Nanobody variants against an Actinomycetota protein-tyrosine-phosphatase

How does a binder fit a surface where charged side chains lie among prolines and aromatic rings? This site, made mostly of helices and loops on a protein-tyrosine-phosphatase from Actinomycetota, poses the problem of covering nonpolar patches without leaving buried polar groups unpaired. All structures and outcomes here are computed from models of the complex, and none is measured.

Target sequence: MPISVLFVCMGNHCRSPAAQAVAQHEAAKQGFHHVVFDSAGTTGHHRGDHPHPLAAAEGARRGYRVNHIGRLIHPDDFARFDLIVAMDSYNIDDLRRLGGSIDQRGGFYRTVEPEQLQLLRRWDPYGMPGDEEIADPWGKGPAAYREMFDVIERCIPPMVEHLAWLMSETV

Starting nanobody (VHH): QLQLVESGGGLVQAGGSMRLSCAASGSIIDSKMGWHRQAPGKQRELVAAIVRRSAVYDDSVKGRFTISRDNTKNTVYLQMNSLKVEDTAVYYCARYEIFPEPEEYWGQGTQVTVSS

Folding the sequences together gives this model.
């Protein structure tokens, strides 16, 4: 069975669709096929929307297809995905709260396990304690989107290497 | 309790080479590891960091220094070539935890002295 990864940001409009596109590209480049990627938002503001035009444009300039249609995270996602990879601490807080809300609704409980939930920048060699988030570029100019992609591109290759290693250990 | 022990420092002439080692008491395969240095009267600064096979370097050492790791020995290396007097510092090995809680773990440091 392939390992499944969900990228999460607030809107599923800028950061998480970009991370998904870069991850799909990188896994294909490495010949790692036992993985599926998806993305979702902690809010529904961009449900049904194409990715932000600046994210799509910067992605295209770098050779990525950033084309995921925005969606809200669903309770079933906590059961469907092996890893849920957030962009910042606000996303982490929202994910923990949403998992707790599911537990409160009687009989559909799925607690987000610590190992399931990760920050993307844990794989950034430049990411240090206190500098561990990917800033939301929404409402900012093209330079913010270039910076977003620079960070994502540092994170994804070692993340894919990690996933490939995990799959090789599960023979 | 995680321990990091640096070795390999000492005196070297400018233009020379030196390899530092950092032995960890536990597995480093999932860890972000790095080297920092502190010259007299200066703040500690990042030299290089590594996650899996992906490495980054301070601009002052690019092309001269290489960080690497041996996961079977739980050891991180810093190969330092074309050493300059300004590379003189105490070099510290670090392990970083980003999530769930940010944390830094440091070795005791090893002195590198580059003489002209």
């Amino acid at each position: 069975m392939p390992i499944s990864v969900l990228f999460v940001c607030m809107g599923n409009h800028c950061r998480s669709p970009a991370a998904q596109a870069v991850a799909q590209h990188e896994a294909a480049k490495q010949g790692f096929h036992h993985v599926v990627f998806d993305s979702a938002g902690t809010t529904g503001h961009h449900r049904g929307d194409h990715p932000h035009p600046l994210a799509a444009a910067e992605g295209a300039r770098r050779g990525y297809r950033v084309n995921h249609i925005g969606r809200l995270i669903h309770p079933d996602d906590f059961a469907r995905f092996d890893l849920i990879v957030a962009m910042d601490s606000y996303n982490i807080d929202d994910l923990r709260r949403l998992g707790g809300s599911i537990d409160q609704r009687g009989g559909f409980y799925r607690t987000v396990e610590p190992e399931q939930l990760q920050l993307l920048r844990r794989w950034d060699p430049y990411g240090m304690p206190g500098d561990e988030e990917i800033a939301d570029p929404w409402g900012k100019g093209p330079a913010a989107y270039r910076e977003m992609f620079d960070v994502i591109e540092r994170c994804i290759p070692p993340m894919v290497e990690h996933l490939a290693w995990l799959m090789s250990e599960t023979v | 309790q995680l321990q990091l022990v640096e070795s390999g420092g000492g005196l070297v002439q400018a233009g020379g080479s030196m390899r530092l080692s950092c032995a960890a008491s536990g597995s480093i395969i999932d860890s972000k590891m790095g080297w920092h240095r502190q010259a007299p009267g200066k703040q500690r600064e990042l030299v290089a960091a590594i996650v899996r096979r992906s490495a980054v370097y301070d601009d002052s050492v690019k092309g001269r220094f290489t960080i690497s790791r041996d996961n079977t020995k739980n050891t991180v290396y810093l190969q330092m070539n074309s050493l300059k007097v300004e590379d003189t510092a105490v070099y510290y090995c670090a392990r970083y935890e980003i999530f769930p809680e940010p944390e830094e773990y440091w070795g005791q440091g090893t002195q590198v002295t580059v003489s002209s």

Numbering runs sequentially along each chain and follows no antibody scheme. Each step alters the current lead, the best design up to that point, and is compared with it.

1. What does R52M/I98F, in CDR2 and CDR3, do to the starting design? It gives a better predicted binder, which becomes the current lead. Met52 keeps the arginine's contacts with target Pro158, Glu161 and His162, but loses Trp165 and the hydrogen bond to His162. Phe98 adds target Gly127 to the surface isoleucine covered, and the backbone of binder Phe99 gains a hydrogen bond to target Glu132. Broader coverage of this loop may help, though neither replacement can be credited alone.

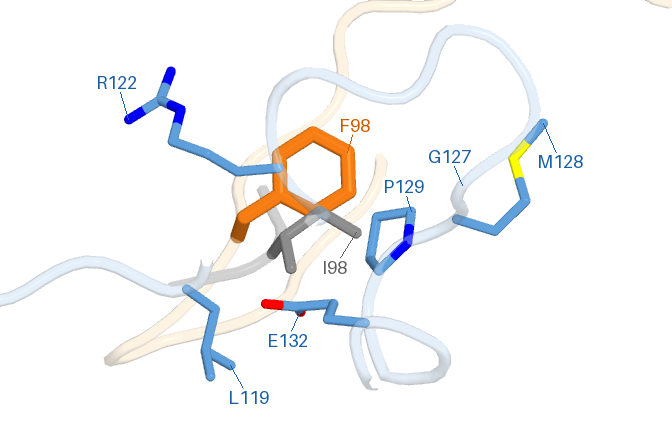
I98F beside target Arg122, Gly127, Met128, Pro129 and Glu132, with the old side chain gray, the new one orange and target residues blue. Dashes in these pictures mark polar contacts in a single prediction; only those that persist from model to model count as bonds in the text.

2. How does R53S/P102G, in CDR2 and CDR3, fare? The predicted effect is neutral, and the current lead stays. Ser53 keeps the backbone hydrogen bond to target Glu161 and exchanges arginine's salt bridge for a side-chain hydrogen bond, which may be adequate compensation. Binder position 102 only grazes target Pro129, whether it is proline or glycine.

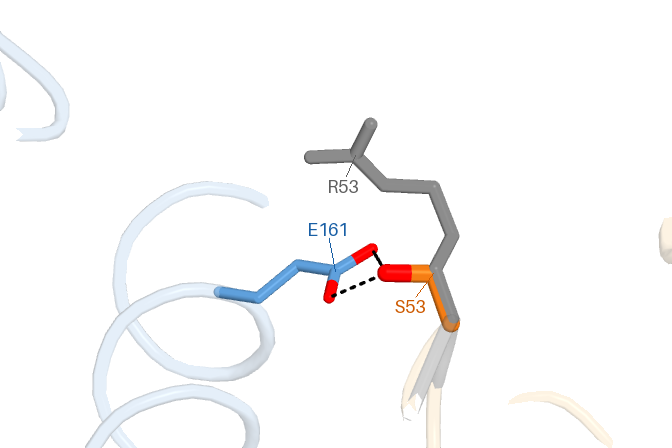
R53S next to target Glu161.

3. What follows from I29M/M52T, in CDR1 and CDR2? The variant underperforms in silico and is dropped. Met29 extends beyond isoleucine's partner, target Trp165, to Leu166 and Glu169. Thr52 retains methionine's partners, adds target Trp165 and hydrogen-bonds to Glu161. These added contacts do not explain the decline, and either replacement could be responsible.

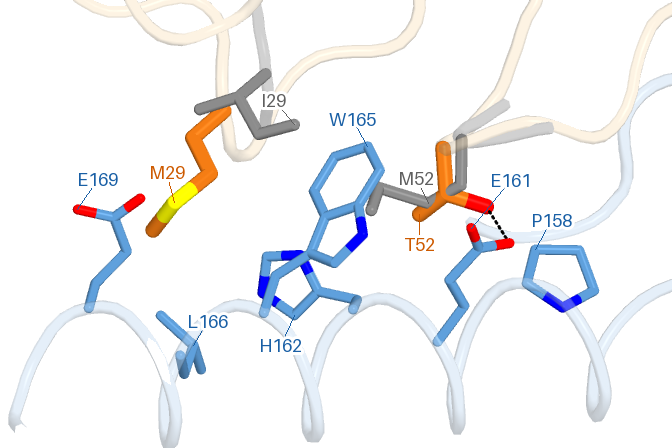
M52T and I29M with target Pro158, Glu161, His162, Trp165, Leu166 and Glu169.

4. How does S54D/F98W, in CDR2 and CDR3, compare with the current lead? It is a far poorer predicted binder and is set aside. Asp54 rests against target Pro158 as serine did, but brings a negative charge near Glu161. Trp98 loses phenylalanine's contacts with target Met128 and Pro129, and binder Phe99 loses its backbone bond to target Glu132. Charge repulsion and an ill-fitting larger ring are both plausible causes.

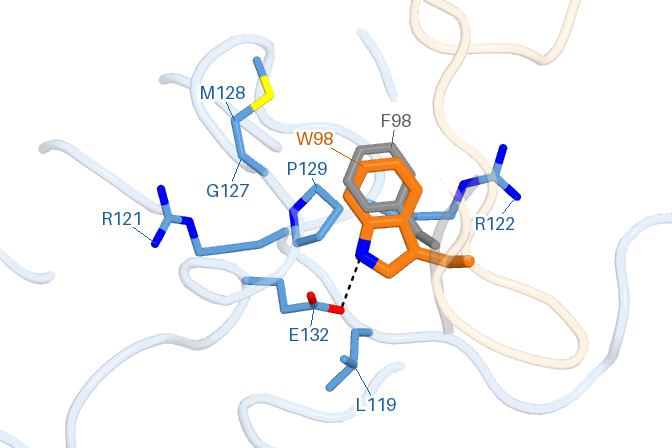
F98W among target Arg122, Gly127, Met128, Pro129 and Glu132.

5. What happens with F98I/P100G, both in CDR3? The predicted effect is positive, and both replacements are carried forward. Ile98 leaves the target's Gly127 to Glu132 stretch, lies against Trp123 and His162, and hydrogen-bonds through its backbone to Gln118 and Arg122. Where Pro100 merely brushed target Arg96, Gly100 makes a backbone bond to target Arg122. The starting design also has Ile98 but lacks this arrangement, which suggests that exchanging rigid proline for glycine lets CDR3 settle differently.

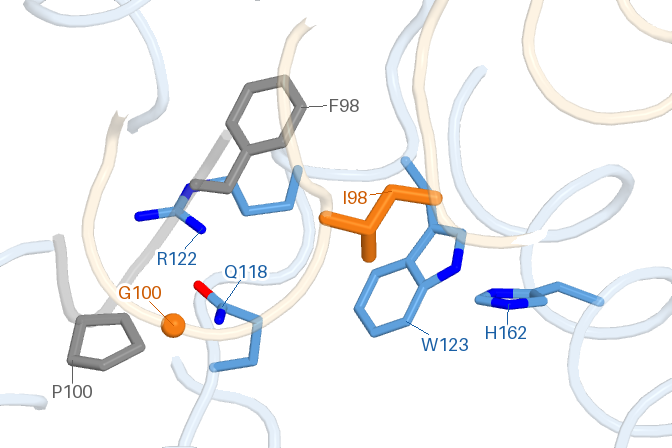
F98I and P100G with target Gln118, Arg122, Trp123 and His162, the old binder overlaid on the new pose.

6. What is the effect of S54V/G100W, in CDR2 and CDR3? The pair underperforms in silico by a wide margin and is discarded. Val54 still touches target Pro158, and Trp100 keeps the backbone bond to target Arg122, so the contacts offer no explanation. Added bulk at either position may strain its loop.

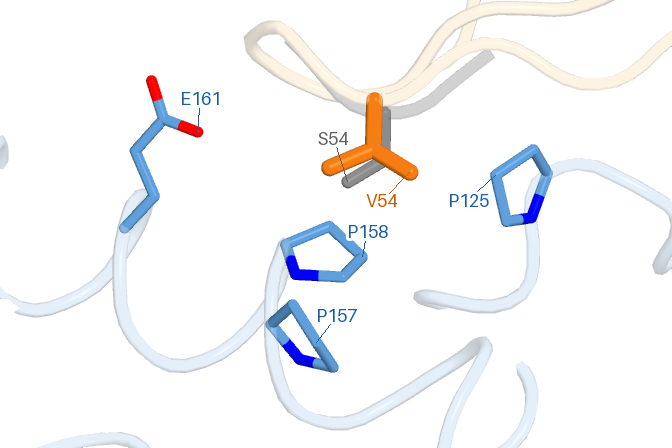
S54V near target Pro125, Pro157, Pro158 and Glu161.

7. What does G100E do in CDR3? It yields a poorer predicted binder, so glycine stays. Glu100 forms a salt bridge with target Arg96 but gives up the backbone hydrogen bond to Arg122. The new ion pair apparently does not repay the loss of the loop geometry that glycine allows.

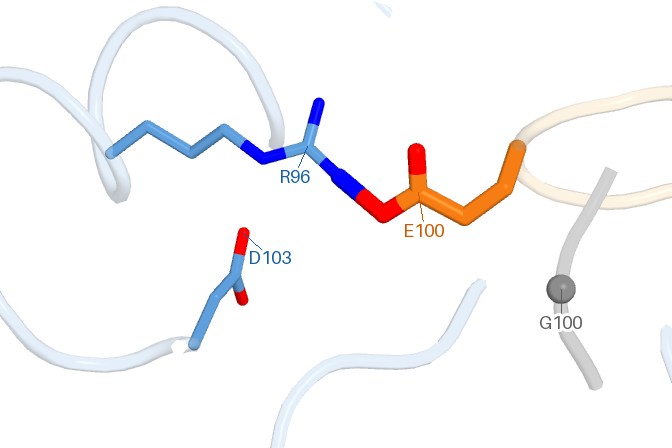
G100E with target Arg96 and Asp103, the old binder overlaid on the new pose.

8. How does E104M, further along CDR3, turn out? It outperforms the current lead in silico and takes its place. Glutamate scarcely reached target Pro129, whereas methionine sits against it. Binder Tyr96 also gains hydrogen bonds to target Arg122 and Glu132. The gain belongs to this single replacement, probably because a flexible nonpolar chain suits a proline ring better than a carboxylate that prefers water.

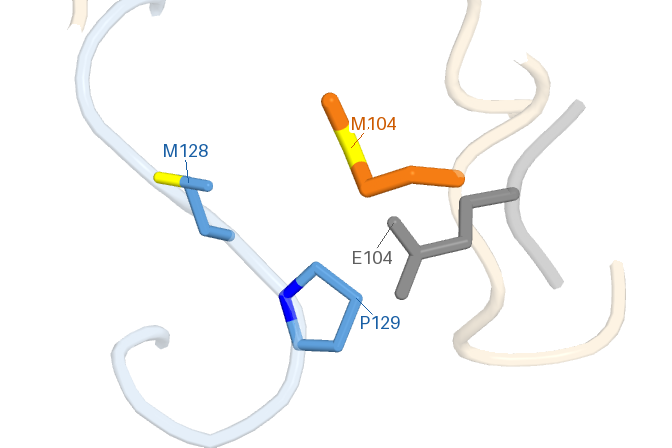
E104M beside target Met128 and Pro129.

9. What comes of V56K/Y96D, in CDR2 and CDR3? Predicted binding is about the same, and neither replacement is kept. Lys56 retains valine's contacts with target Pro125 and Tyr126 and also reaches Arg154. Asp96 trades tyrosine's hydrogen bonds for a salt bridge to target Arg122, but sits near the like-charged Glu132. Binder Ile98 and Gly100 lose backbone bonds to target Gln118 and Arg122, respectively. The gains and losses may cancel.

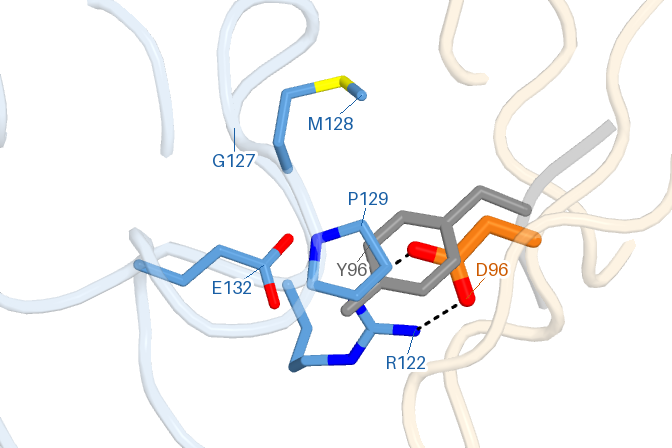
Y96D with target Arg122, Gly127, Met128, Pro129 and Glu132.

10. Where does Y96L, in CDR3, stand? It performs on a par with the current lead in silico, and tyrosine remains. Leucine still touches target Arg122 and Pro129, but its side chain cannot hydrogen-bond to Arg122 or Glu132. Binder Lys32 gains a salt bridge to target Glu132, which may make up the difference.

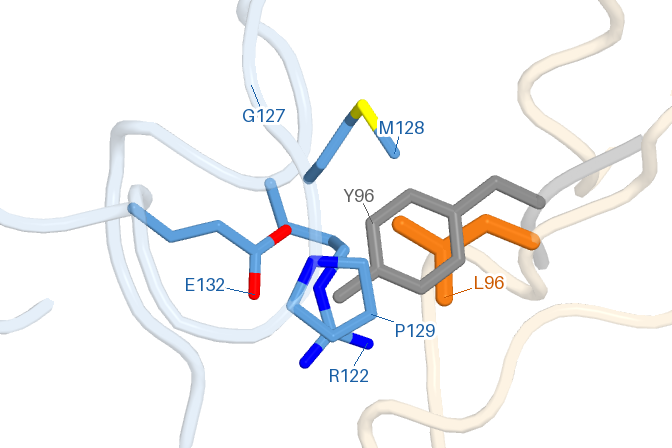
Y96L facing target Arg122, Met128, Pro129 and Glu132.

11. How does the design respond to S54F/F99Q, in CDR2 and CDR3? The predicted effect is negative, and the pair is dropped. Phe54 adds target Pro157 and Glu161 to serine's contact with Pro158. Gln99 hydrogen-bonds to the backbone of target Glu115 but gives up phenylalanine's packing against Glu115, Gln118, Trp123 and His162. Losing that aromatic fit is a likely cost, although bulk at binder position 54 could also contribute.

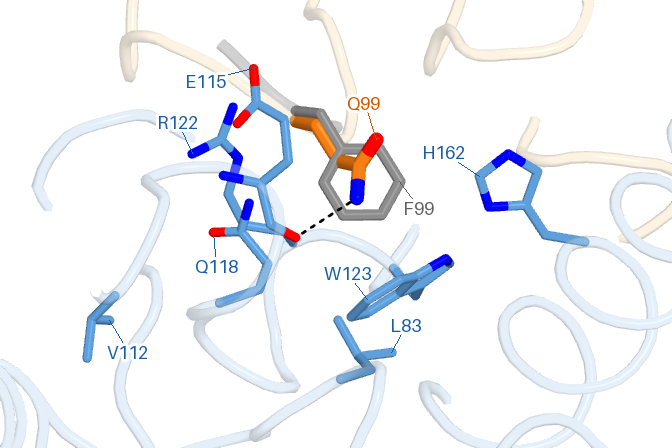
F99Q among target Leu83, Glu115, Gln118, Trp123 and His162.

12. What does P102A change in CDR3? Predicted binding is essentially unchanged, and proline is retained. Both residues only skim target Arg122, Pro129 and Glu132. Together with the glycine in step 2, this suggests that the interface depends little on this proline ring.

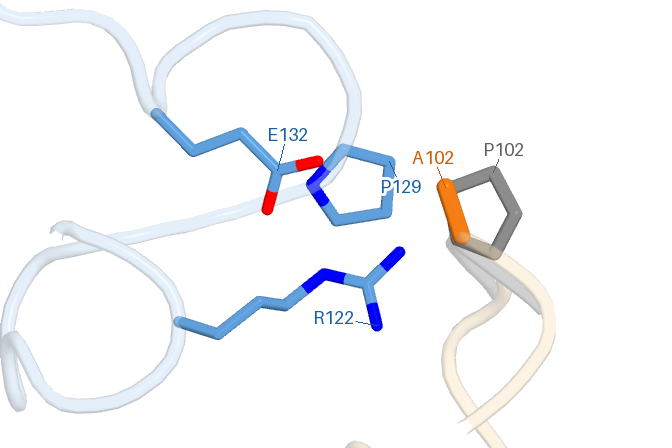
P102A near target Arg122, Pro129 and Glu132.

13. How does A49F, in CDR2, perform? It is a comparable predicted binder and is not adopted. Alanine lies against target Pro125, while the much larger phenylalanine makes only glancing contact. Nearby, binder Met52 gains target Pro158 and binder Val51 loses target Trp123. The ring seems to redistribute the packing without adding useful coverage.

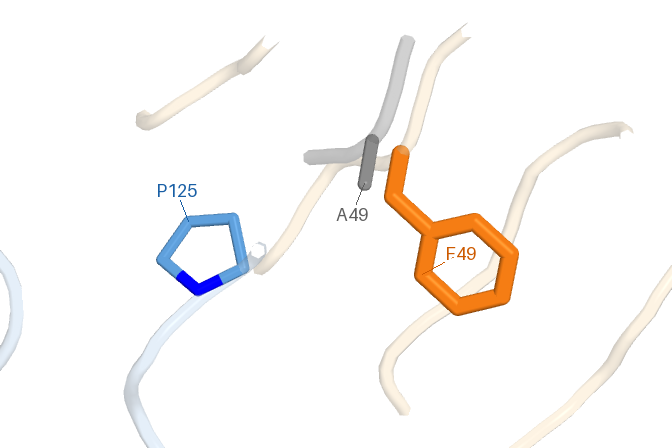
A49F beside target Pro125.

14. What results from Y96T, in CDR3? The predicted effect is neutral, so the current lead stands. Threonine keeps a hydrogen bond to target Arg122 but loses the bond to Glu132 and tyrosine's broad packing. Binder Lys32 pairs with target Glu132, as it also does in the aspartate and leucine variants. That recurring salt bridge may explain why such different residues are tolerated at binder position 96.

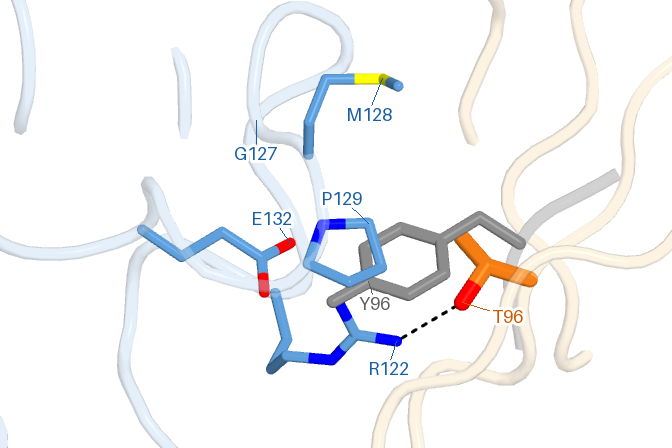
Y96T alongside target Arg122, Met128, Pro129 and Glu132.

15. How does I50W/I98Y, in CDR2 and CDR3, fare? It underperforms severely in silico and is rejected. In the current lead, Ile50 lies at the fringe of target Pro125, while Ile98 rests on target Trp123 and makes backbone bonds to Gln118 and Arg122. The variant cannot be placed reliably on the target, so its contacts are unknown. Either large ring might disturb the shape of its loop.

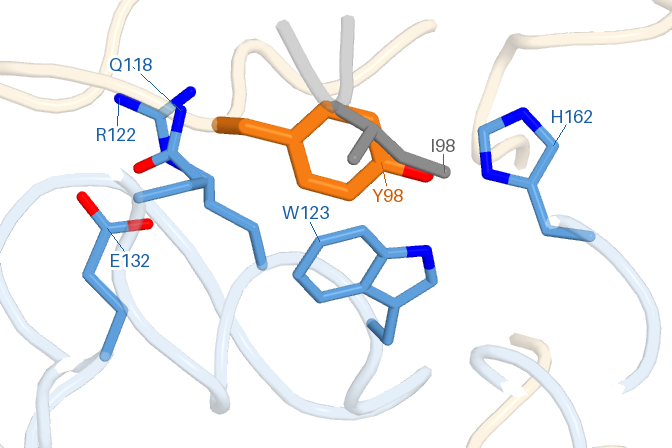
I98Y with target Gln118, Arg122, Trp123, Glu132 and His162, the variant superimposed on the earlier design's pose.

16. What does K32N do in CDR1? The predicted effect is strongly negative, and lysine stays. Lys32 lies along target Pro125 and hydrogen-bonds to the backbone of Asp124 and Gly127. With asparagine, the modelled complex is too uncertain to show new contacts. The shorter, neutral side chain probably cannot reach the backbone carbonyls that accept bonds from lysine's ammonium group.

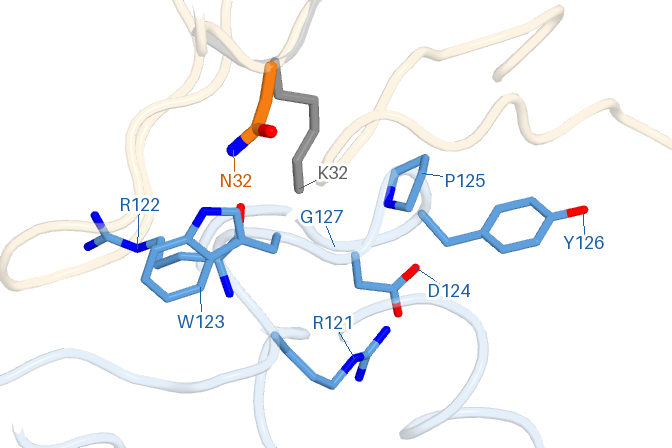
K32N with target Arg121 through Gly127, the variant superimposed on the earlier design's pose.

The best design overall comes from step 8 and is a far better predicted binder than the start, with a confidently modelled interface. It carries R52M/P100G/E104M, position 98 having returned to isoleucine.

Final sequence: QLQLVESGGGLVQAGGSMRLSCAASGSIIDSKMGWHRQAPGKQRELVAAIVMRSAVYDDSVKGRFTISRDNTKNTVYLQMNSLKVEDTAVYYCARYEIFGEPEMYWGQGTQVTVSS

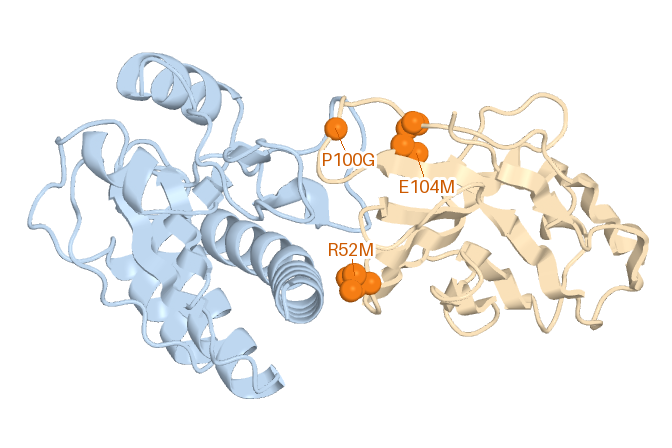
The whole final complex, with the target pale blue, the binder pale orange and side chains that differ from the start as orange spheres.

What does this target want from a binder? The predictions favor a long, positive side chain at binder position 32, where lysine bonds to the backbone of the target loop around Pro125. In CDR3 they favor flexible Gly100, with Ile98 and aromatic Phe99 against target Trp123 and the binder's backbone bonded to target Gln118 and Arg122. Nonpolar Met104 is preferred to glutamate over target Pro129.

Along the target helix bearing Glu161, His162 and Trp165, the best model uses binder Ile29 and Met52 for packing, and Asp30 and Arg53 for polar bonds. Binder Val51 and Val56 cover target Pro125. Binder positions 49, 96 and 102 tolerate the replacements tried, as do 53 and 56 within their pairs.

The predictions disfavor asparagine at binder position 32 and glutamate at 100, each tested alone. They also caution against acidic or bulkier residues in place of Ser54, tryptophan or tyrosine at 98, tryptophan at 50 or 100, glutamine at 99, and I29M/M52T, although that evidence comes only from paired replacements.